Student: Which surface of the target does this antibody Fv cover?

Tutor: A patch of strands and loops, mixing charged and hydrophobic side chains, on a surface-adhesin protein E-like domain-containing protein from Cyanobacteriota. Every structure and binding outcome here is computed, not measured.

Student: The target sequence is: MNLIKYSAALLSSAVLLTANGAIAQSAQWTRITENSVKDRFFVDASSVQRNGSIVWYWEYREFPEANNALLDVKVDQPVHGAVMRWSADCSNGSQRLRKVNAYTTNRKLIQKFDYGNDGMLIQPKAGSSTRKVMEYVCQLPQKR

The starting heavy chain (HC) and light chain (LC), each numbered sequentially, are: VH: QVQLLESGAVLARPGTSVKISCKASGFTFTDLNIHWVKQRPGQGLEWIGGNNEAEGYMMYDPKFQGRVTITADTSTSTVFMELSSLRSEDTAVYYCARYEDFTLDYWGQGTLVTVSS VL: DIQMTQSPSSLSASVGDRVTITCKASQDVYKYLSWYQQKPEKAPKSLIYYADSLADGVPSRFSGSGSGTDYTLTISSLQPEDFATYYCLQARYFPLTFGGGTKVEIK

Folding the sequences together gives this model.
């Protein structure tokens, strides 16, 4: 049974940081998918903010092998986790990277990056893990 | 050795589409990150967009969003750029280049596209 | 978009001269800056990546420096084959943006 111990977000409530800037331990992470190199993709569904077709959300990615080339992030320590802020346009399937927080295997912060409105604007391919995450957040019920 | 070979020159009419190929050799498909650069006659270089096959996405300069489509065929290690609704200002050489370590380190020979009025 | 202001737009120089070309970014690009050489009718060629790292096969007379918003390409002793147009590129922010180019001509 592999459902119980791999969601780091289920146990974390002690950090004083806000949910929209939270490290992996302070958010409620729902596992969405896994890619072919066993990277895991999580979303904090409770933090999703919707304005029309635009959805803002936090994603956590966990890397069993170091991934220092992730989305044009360059740091001098092995990156084993990333918390990312995205804004997705659910009407056209594009999304913009807003922030990246890079972490070690022990979830220690390496560095924060803030791209604002100049972050990478990507079109995730059908069937990719990035696309599955975007589709998940776009299909969430709207809050009143 | 990394090599990028582009398809041949194209003469097109306004309002039509063109599709350019860029065949890569010397690296694996999962690292096939090919970006496209436009150069009008006598002008500088302008970035169009690219694909990241390892992470599974495409990206485009907003100025070209909606008119450019970048696709890849992993079985042939070939990336394509399609530019639609051609205009006279689309007359240019189009380069493909490998994106590695935040740089365009290997370039194709360029494809001249001429849009005749 | 990040504006890359490249200076000068052209220069004339003699073989053996020291040549300096600058690029100024509209905001900090954190050394995600590369330099390219382009000869007439040819594809660009990578010279410098990450502001100051020499690409494979590029002669040591080429060097890059800078940080923040201000970056420089230097040719320590200009050779006949160095007469070309040079471009910078920032890759910190999207879209990627080139400088306007610097044409180096024989005096």
């Amino acid at each position: 049974m592999n459902l119980i111990k791999y969601s780091a977000a289920l146990l974390s409530s002690a950090v004083l940081l806000t949910a929209n800037g939270a490290i992996a331990q302070s958010a409620q992470w729902t596992r969405i998918t896994e890619n072919s190199v066993k990277d895991r993709f999580f979303v904090d569904a409770s933090s999703v903010q919707r304005n029309g077709s635009i959805v803002w959300y936090w994603e956590y990615r966990e890397f069993p092998e170091a991934n220092n080339a992730l989305l044009d992030v360059k740091v001098d320590q092995p990156v084993h986790g990333a918390v990312m802020r995205w804004s997705a346009d659910c009407s056209n399937g594009s999304q913009r990277l807003r922030k990246v927080n890079a972490y070690t295997t022990n979830r220690k912060l390496i560095q924060k990056f803030d791209y604002g409105n100049d972050g990478m604007l990507i079109q995730p391919k059908a069937g990719s893990s990035t696309r599955k995450v975007m589709e998940y957040v776009c299909q969430l019920p709207q809050k009143r | 050795q990394v090599q990028l070979l582009e398809s041949g020159a194209v003469l097109a009419r306004p309002g039509t589409s063109v599709k350019i190929s860029c065949k890569a050799s010397g690296f694996t498909f999962t690292d096939l990150n090919i970006h496209w650069v436009k150069q009008r006659p006598g002008q500088g270089l302008e970035w169009i967009g690219g694909n990241n096959e390892a992470e599974g996405y495409m990206m485009y300069d907003p100025k070209f969003q909606g008119r450019v489509t970048i696709t890849a065929d992993t079985s042939t290690s070939t990336v394509f750029m399609e530019l639609s609704s051609l205009r006279s200002e689309d007359t240019a050489v189009y380069y493909c280049a490998r994106y590695e370590d935040f740089t365009l380190d290997y370039w194709g020979q360029g494809t001249l596209v001429t849009v005749s009025s | 978009d990040i504006q890359m202001t490249q200076s000068p737009s052209s220069l004339s120089a003699s073989v053996g001269d020291r040549v300096t070309i600058t690029c100024k970014a509209s905001q900090d690009v954190y050394k995600y800056l590369s330099w390219y050489q382009q000869k007439p009718e040819k594809a660009p060629k990578s010279l410098i990546y990450y502001a100051d790292s020499l690409a494979d096969g590029v002669p040591s007379r080429f060097s890059g420096s800078g940080s923040g918003t201000d970056y420089t390409l230097t040719i320590s002793s200009l050779q006949p084959e160095d007469f070309a147009t040079y471009y910078c590129l920032q890759a910190r922010y999207f879209p990627l943006t080139f400088g306007g180019g610097t044409k180096v001509e024989i005096k």

Tell me what HC glutamate 55 to glutamine, with HC tyrosine 99 to phenylalanine, does to affinity.

Tutor: It lowers predicted affinity, so the starting design remains the incumbent, our best so far. HC Glu55 forms a salt bridge with target Arg61, and HC Tyr99 hydrogen-bonds to target Asp72. Removing the charge and the hydroxyl may weaken both links, but the variant has no reliable pose to inspect.

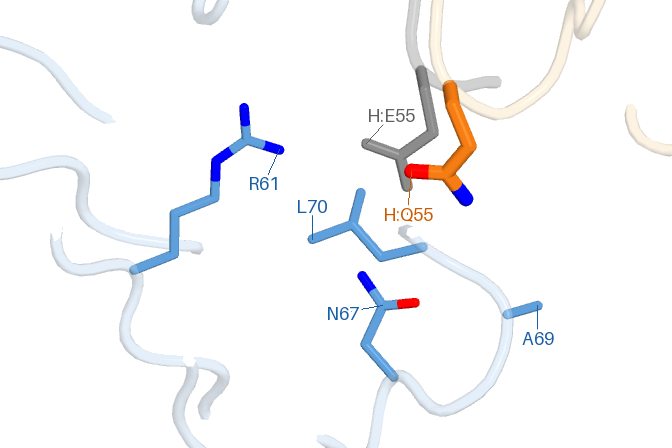
HC glutamate 55 to glutamine near target Arg61, with the old side chain gray, the new one orange and target residues blue. These views use one predicted model apiece and draw its polar contacts as dashes; some don't hold up in repeat predictions, and the text doesn't count them.

Student: After HC alanine 54 to phenylalanine and HC methionine 58 to valine, how well does it bind?

Tutor: Far better, by prediction, and this becomes the incumbent. HC Ala54 has no steady contact, whereas the larger Phe54 reaches target Val37. HC Val58 gives up methionine's packing against target Lys125 but keeps the backbone hydrogen bond with target Gln123. The new hydrophobic contact plausibly helps, though either replacement could contribute.

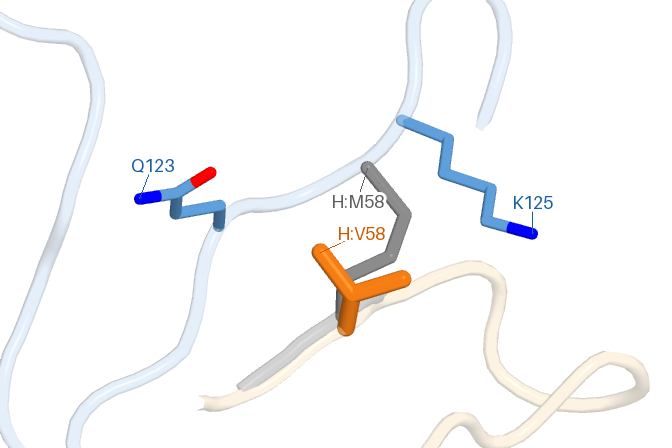
HC methionine 58 to valine, with target Gln123 and Lys125.

Student: Could LC arginine 92 to leucine and LC phenylalanine 94 to leucine cost some grip?

Tutor: Yes, the predicted grip loosens greatly. In the incumbent, LC Arg92 lies against target Phe113 and Tyr115, while LC Phe94 covers target Gly119, Met120 and Leu121 and bonds backbone to backbone with target Asp118. Leucines may fit these surfaces poorly, but their placement is uncertain.

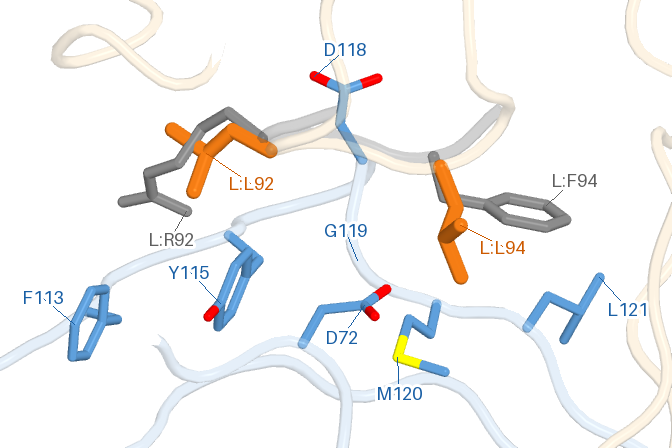
LC arginine 92 and phenylalanine 94 to leucine, overlaid on the earlier pose near target Phe113, Tyr115 and Met120.

Student: Is HC aspartate 101 to serine, with LC phenylalanine 94 to aspartate, a gain in affinity?

Tutor: No, predicted affinity falls sharply. HC Asp101 has no steady contact to lose. LC Asp94 would trade a packed ring for a negative charge near target Asp118, so repulsion is possible, though no dependable pose confirms it.

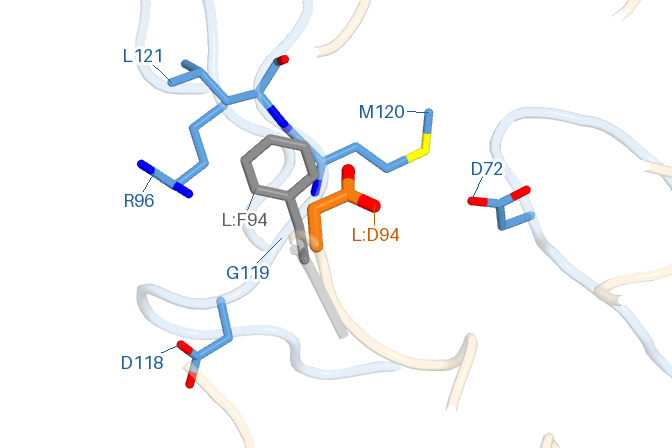
LC phenylalanine 94 to aspartate, overlaid on the earlier pose near target Asp118 and Met120.

Student: Do HC glycine 56 to lysine and LC phenylalanine 94 to lysine make the binder less effective?

Tutor: Yes, far less effective in the prediction, with no settled pose. HC Gly56 shares a backbone hydrogen bond with target Lys125, where another lysine might bring crowding or repulsion. LC Lys94 would put a charge against a largely nonpolar stretch. Either could be responsible.

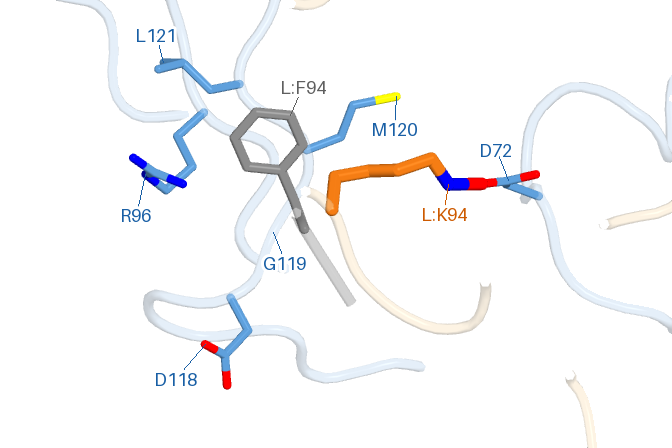
LC phenylalanine 94 to lysine, with target Asp118, Met120 and Leu121.

Student: What do HC aspartate 101 to asparagine and LC arginine 92 to tyrosine do to affinity?

Tutor: They raise predicted affinity, and both carry forward. LC Tyr92 keeps the packing against target Phe113 and Tyr115 and adds a hydrogen bond to the backbone of target Asp114. HC Asn101 still has no steady partner. Elsewhere, HC Asn33 replaces HC Tyr99 in bonding to target Asp72, and LC Tyr32 bonds to target Gln111. A ring may suit the aromatic patch, but its effect is not isolated.

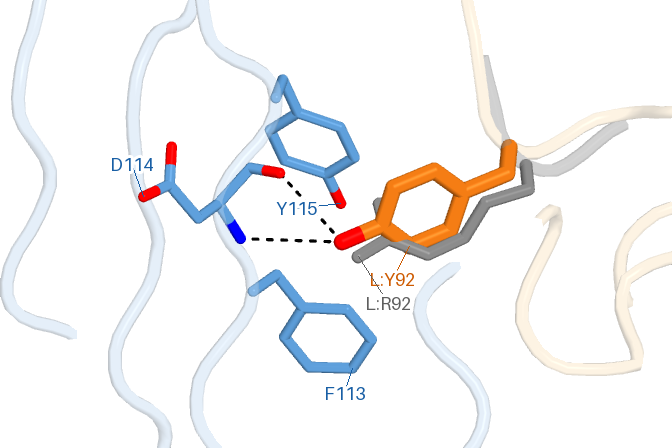
LC arginine 92 to tyrosine, with target Phe113, Asp114 and Tyr115.

Student: How well does it bind after HC tyrosine 57 to arginine and HC phenylalanine 102 to tryptophan?

Tutor: It is expected to bind far less well. HC Tyr57 rests on target Met120 and Ile122, and HC Phe102 on target Asp72, Val73 and Lys74. Charge at the first site or bulk at the second could interfere, but the variant cannot be placed reliably.

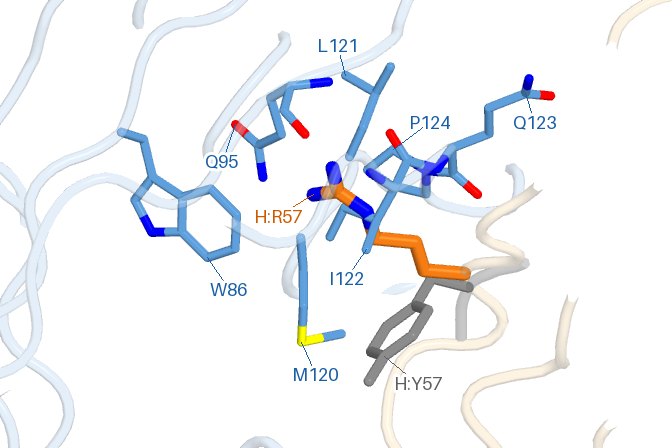
HC tyrosine 57 to arginine, overlaid on the earlier pose near target Met120 and Ile122.

Student: Could HC phenylalanine 54 to methionine and LC phenylalanine 94 to glycine loosen the grip?

Tutor: No, the predicted grip stays about the same, and the incumbent stands. HC Met54 still touches target Val37. LC Gly94 loses the ring's packing but keeps the backbone bond with target Asp118. Among other shifts, HC Trp47 takes over from HC Tyr57 against target Met120, and LC Gln27 bonds to target Asp118, perhaps compensating. So that ring is dispensable here.

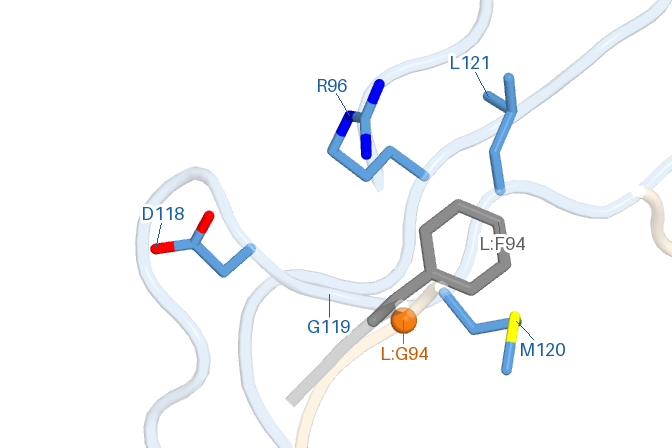
LC phenylalanine 94 to glycine, with target Asp118, Met120 and Leu121.

Student: Does affinity gain from HC tyrosine 99 to lysine and LC tyrosine 93 to arginine?

Tutor: No, computed affinity drops steeply, even though HC Lys99 turns packing against target Asp72 into a salt bridge. LC Arg93 keeps tyrosine's contact with target Tyr115 but not Asp118, and LC Tyr32 loses target Gln111 and Phe113. The new charge pair apparently cannot offset the losses.

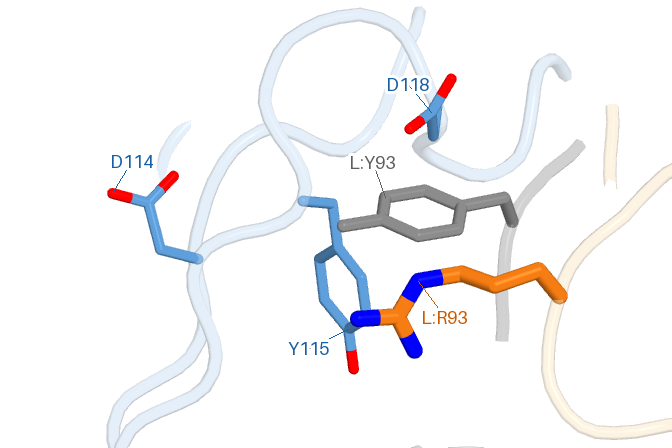
LC tyrosine 93 to arginine, with target Tyr115 and Asp118.

Student: Is the binder less effective with HC phenylalanine 54 to asparagine and LC tyrosine 92 to isoleucine?

Tutor: Yes, much less effective as modelled. Polar HC Asn54 lets go of target Val37. LC Ile92 retains target Tyr115 but loses Phe113 and the bond to Asp114. Reduced packing at both sites is a likely cause.

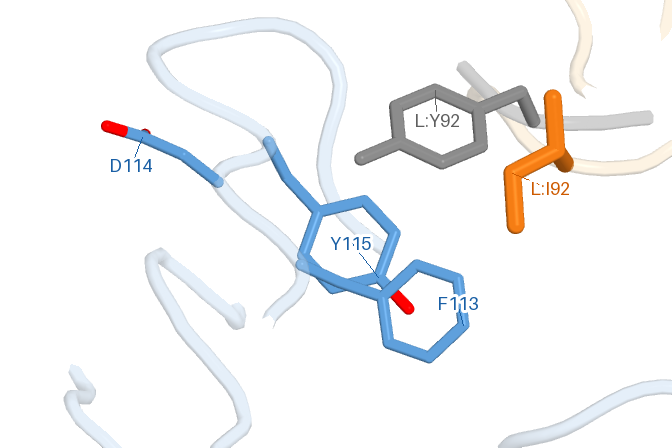
LC tyrosine 92 to isoleucine, with target Phe113, Asp114 and Tyr115.

Student: Tell me how HC tyrosine 57 to glutamate and HC phenylalanine 102 to leucine affect affinity.

Tutor: They lower predicted affinity greatly, leaving no trustworthy pose. HC Glu57 would bring charge to hydrophobic target Met120 and Ile122, while HC Leu102 offers less surface than the ring to target Asp72 through Lys74. This variant alone cannot separate the two.

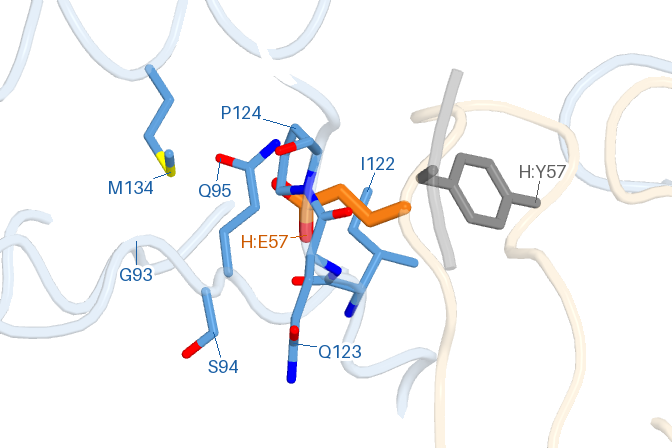
HC tyrosine 57 to glutamate, overlaid on the earlier pose near target Ile122 and Pro124.

Student: After LC tyrosine 93 to threonine and LC phenylalanine 94 to leucine, how well does it bind?

Tutor: Far less well, by prediction, and its pose is unresolved. The incumbent's two rings cover target Tyr115 and Asp118 through Leu121. Shrinking both together may leave this binder loop too little support.

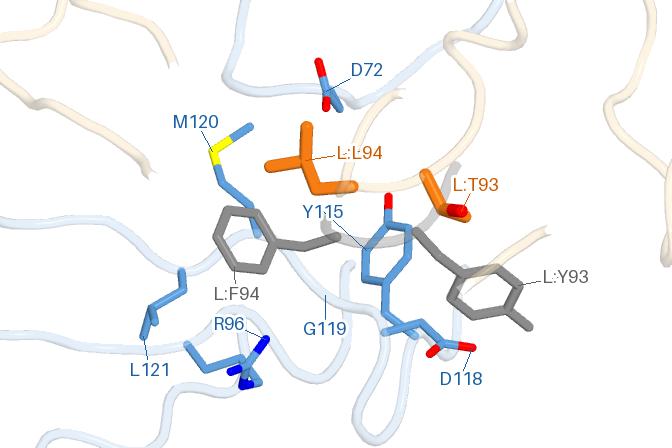
LC tyrosine 93 to threonine and phenylalanine 94 to leucine, with target Tyr115, Asp118 and Met120.

Student: Could HC threonine 30 to arginine and HC phenylalanine 102 to leucine cost some grip?

Tutor: No, the predicted grip tightens, making this the incumbent. HC Thr30 has no steady contact, and Arg30 only grazes target Val37 and Ala66. HC Leu102 keeps target Asp72 but releases Val73 and Lys74. Those contacts hardly explain the gain, though HC Asn51 now bonds to target Lys125 and HC Glu55 meets target Leu70. With leucine tolerated here, HC Glu57 looks the likelier cause of the earlier loss.

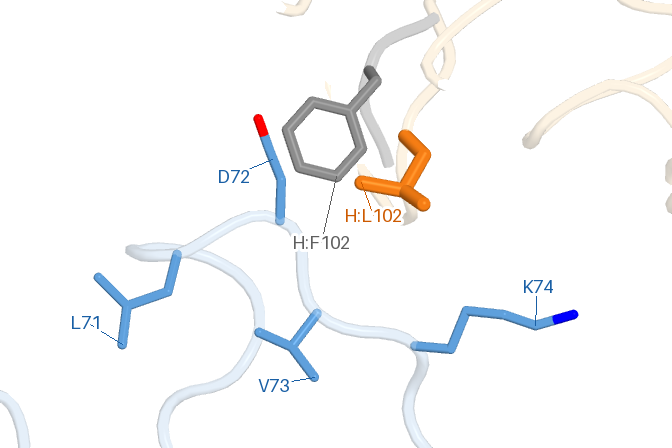
HC phenylalanine 102 to leucine, with target Asp72, Val73 and Lys74.

Student: Is HC asparagine 33 to glutamate, with LC alanine 91 to serine, a gain in affinity?

Tutor: No, it reduces predicted affinity. HC Asn33 has no steady contact in the incumbent, while Glu33 sits close to target Asp72, suggesting repulsion. LC Ser91 also loses alanine's faint touch on that aspartate.

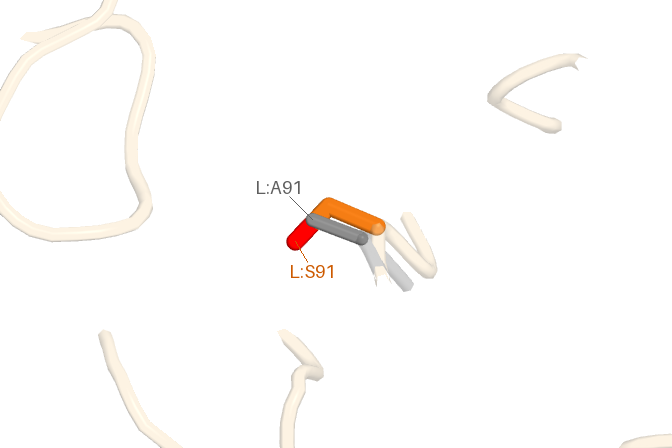
LC alanine 91 to serine, with no target residue near enough to draw.

Student: Do HC tyrosine 57 to valine and LC tyrosine 32 to arginine render it less effective?

Tutor: Yes, predicted binding is far weaker, and the pose changes. HC Val57 meets target Ser128 instead of Met120 and Ile122. LC Tyr32 packs against target Asp72 and Phe113, whereas Arg32 forms a salt bridge with target Asp72 and bonds to the backbone of target Asp118. One or both tyrosines may help set the binder's orientation.

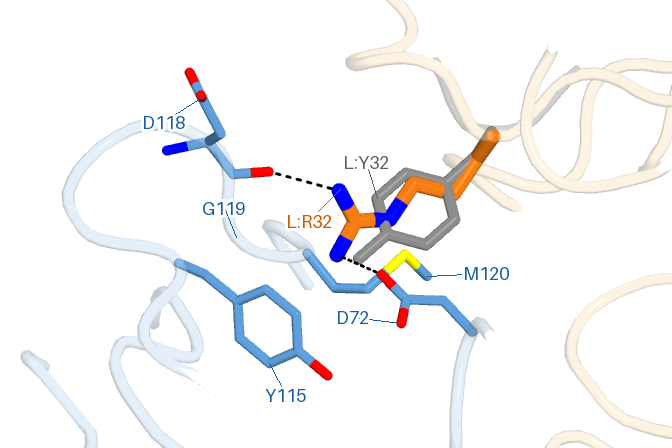
LC tyrosine 32 to arginine near target Asp72 and Asp118, with the old binder overlaid on the new pose.

Student: Which design is best overall?

Tutor: The incumbent carrying HC Arg30, Phe54, Val58, Asn101 and Leu102 with LC Tyr92. It is predicted to bind far better than the start, with a confidently modelled interface.

Its sequence is: VH: QVQLLESGAVLARPGTSVKISCKASGFTFRDLNIHWVKQRPGQGLEWIGGNNEFEGYVMYDPKFQGRVTITADTSTSTVFMELSSLRSEDTAVYYCARYENLTLDYWGQGTLVTVSS VL: DIQMTQSPSSLSASVGDRVTITCKASQDVYKYLSWYQQKPEKAPKSLIYYADSLADGVPSRFSGSGSGTDYTLTISSLQPEDFATYYCLQAYYFPLTFGGGTKVEIK

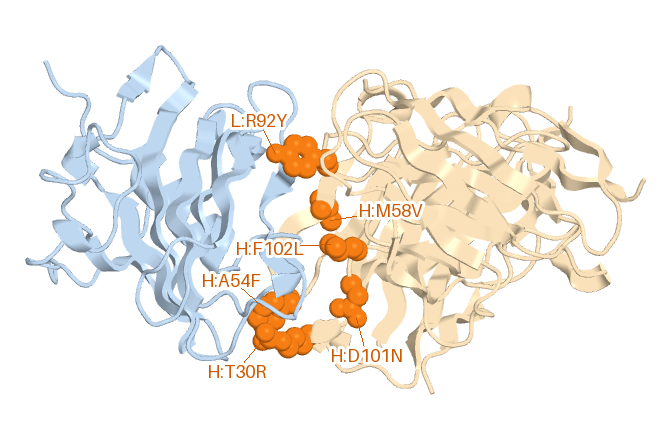
The final complex, with the target pale blue, the binder pale orange and side chains that differ from the start as orange spheres.

Student: What does this target want from a binder?

Tutor: The predictions favor hydrophobic packing: phenylalanine or perhaps methionine at HC 54 against target Val37, HC Tyr57 and Met59 against target Met120 and Ile122, and tyrosines at LC 32, 92 and 93 around target Phe113 and Tyr115. They also favor keeping HC Glu53 and Glu55 paired with target Lys125 and Arg61, and the backbone bonds from HC Gly56, HC Val58 and LC 94. Phenylalanine or glycine can serve at LC 94, and leucine suffices at HC 102.

They disfavor charge at HC 57 or LC 94, an acid at HC 33 beside target Asp72, and trading aromatic packing for salt bridges. Because the replacements come in pairs, each single-position preference remains an inference.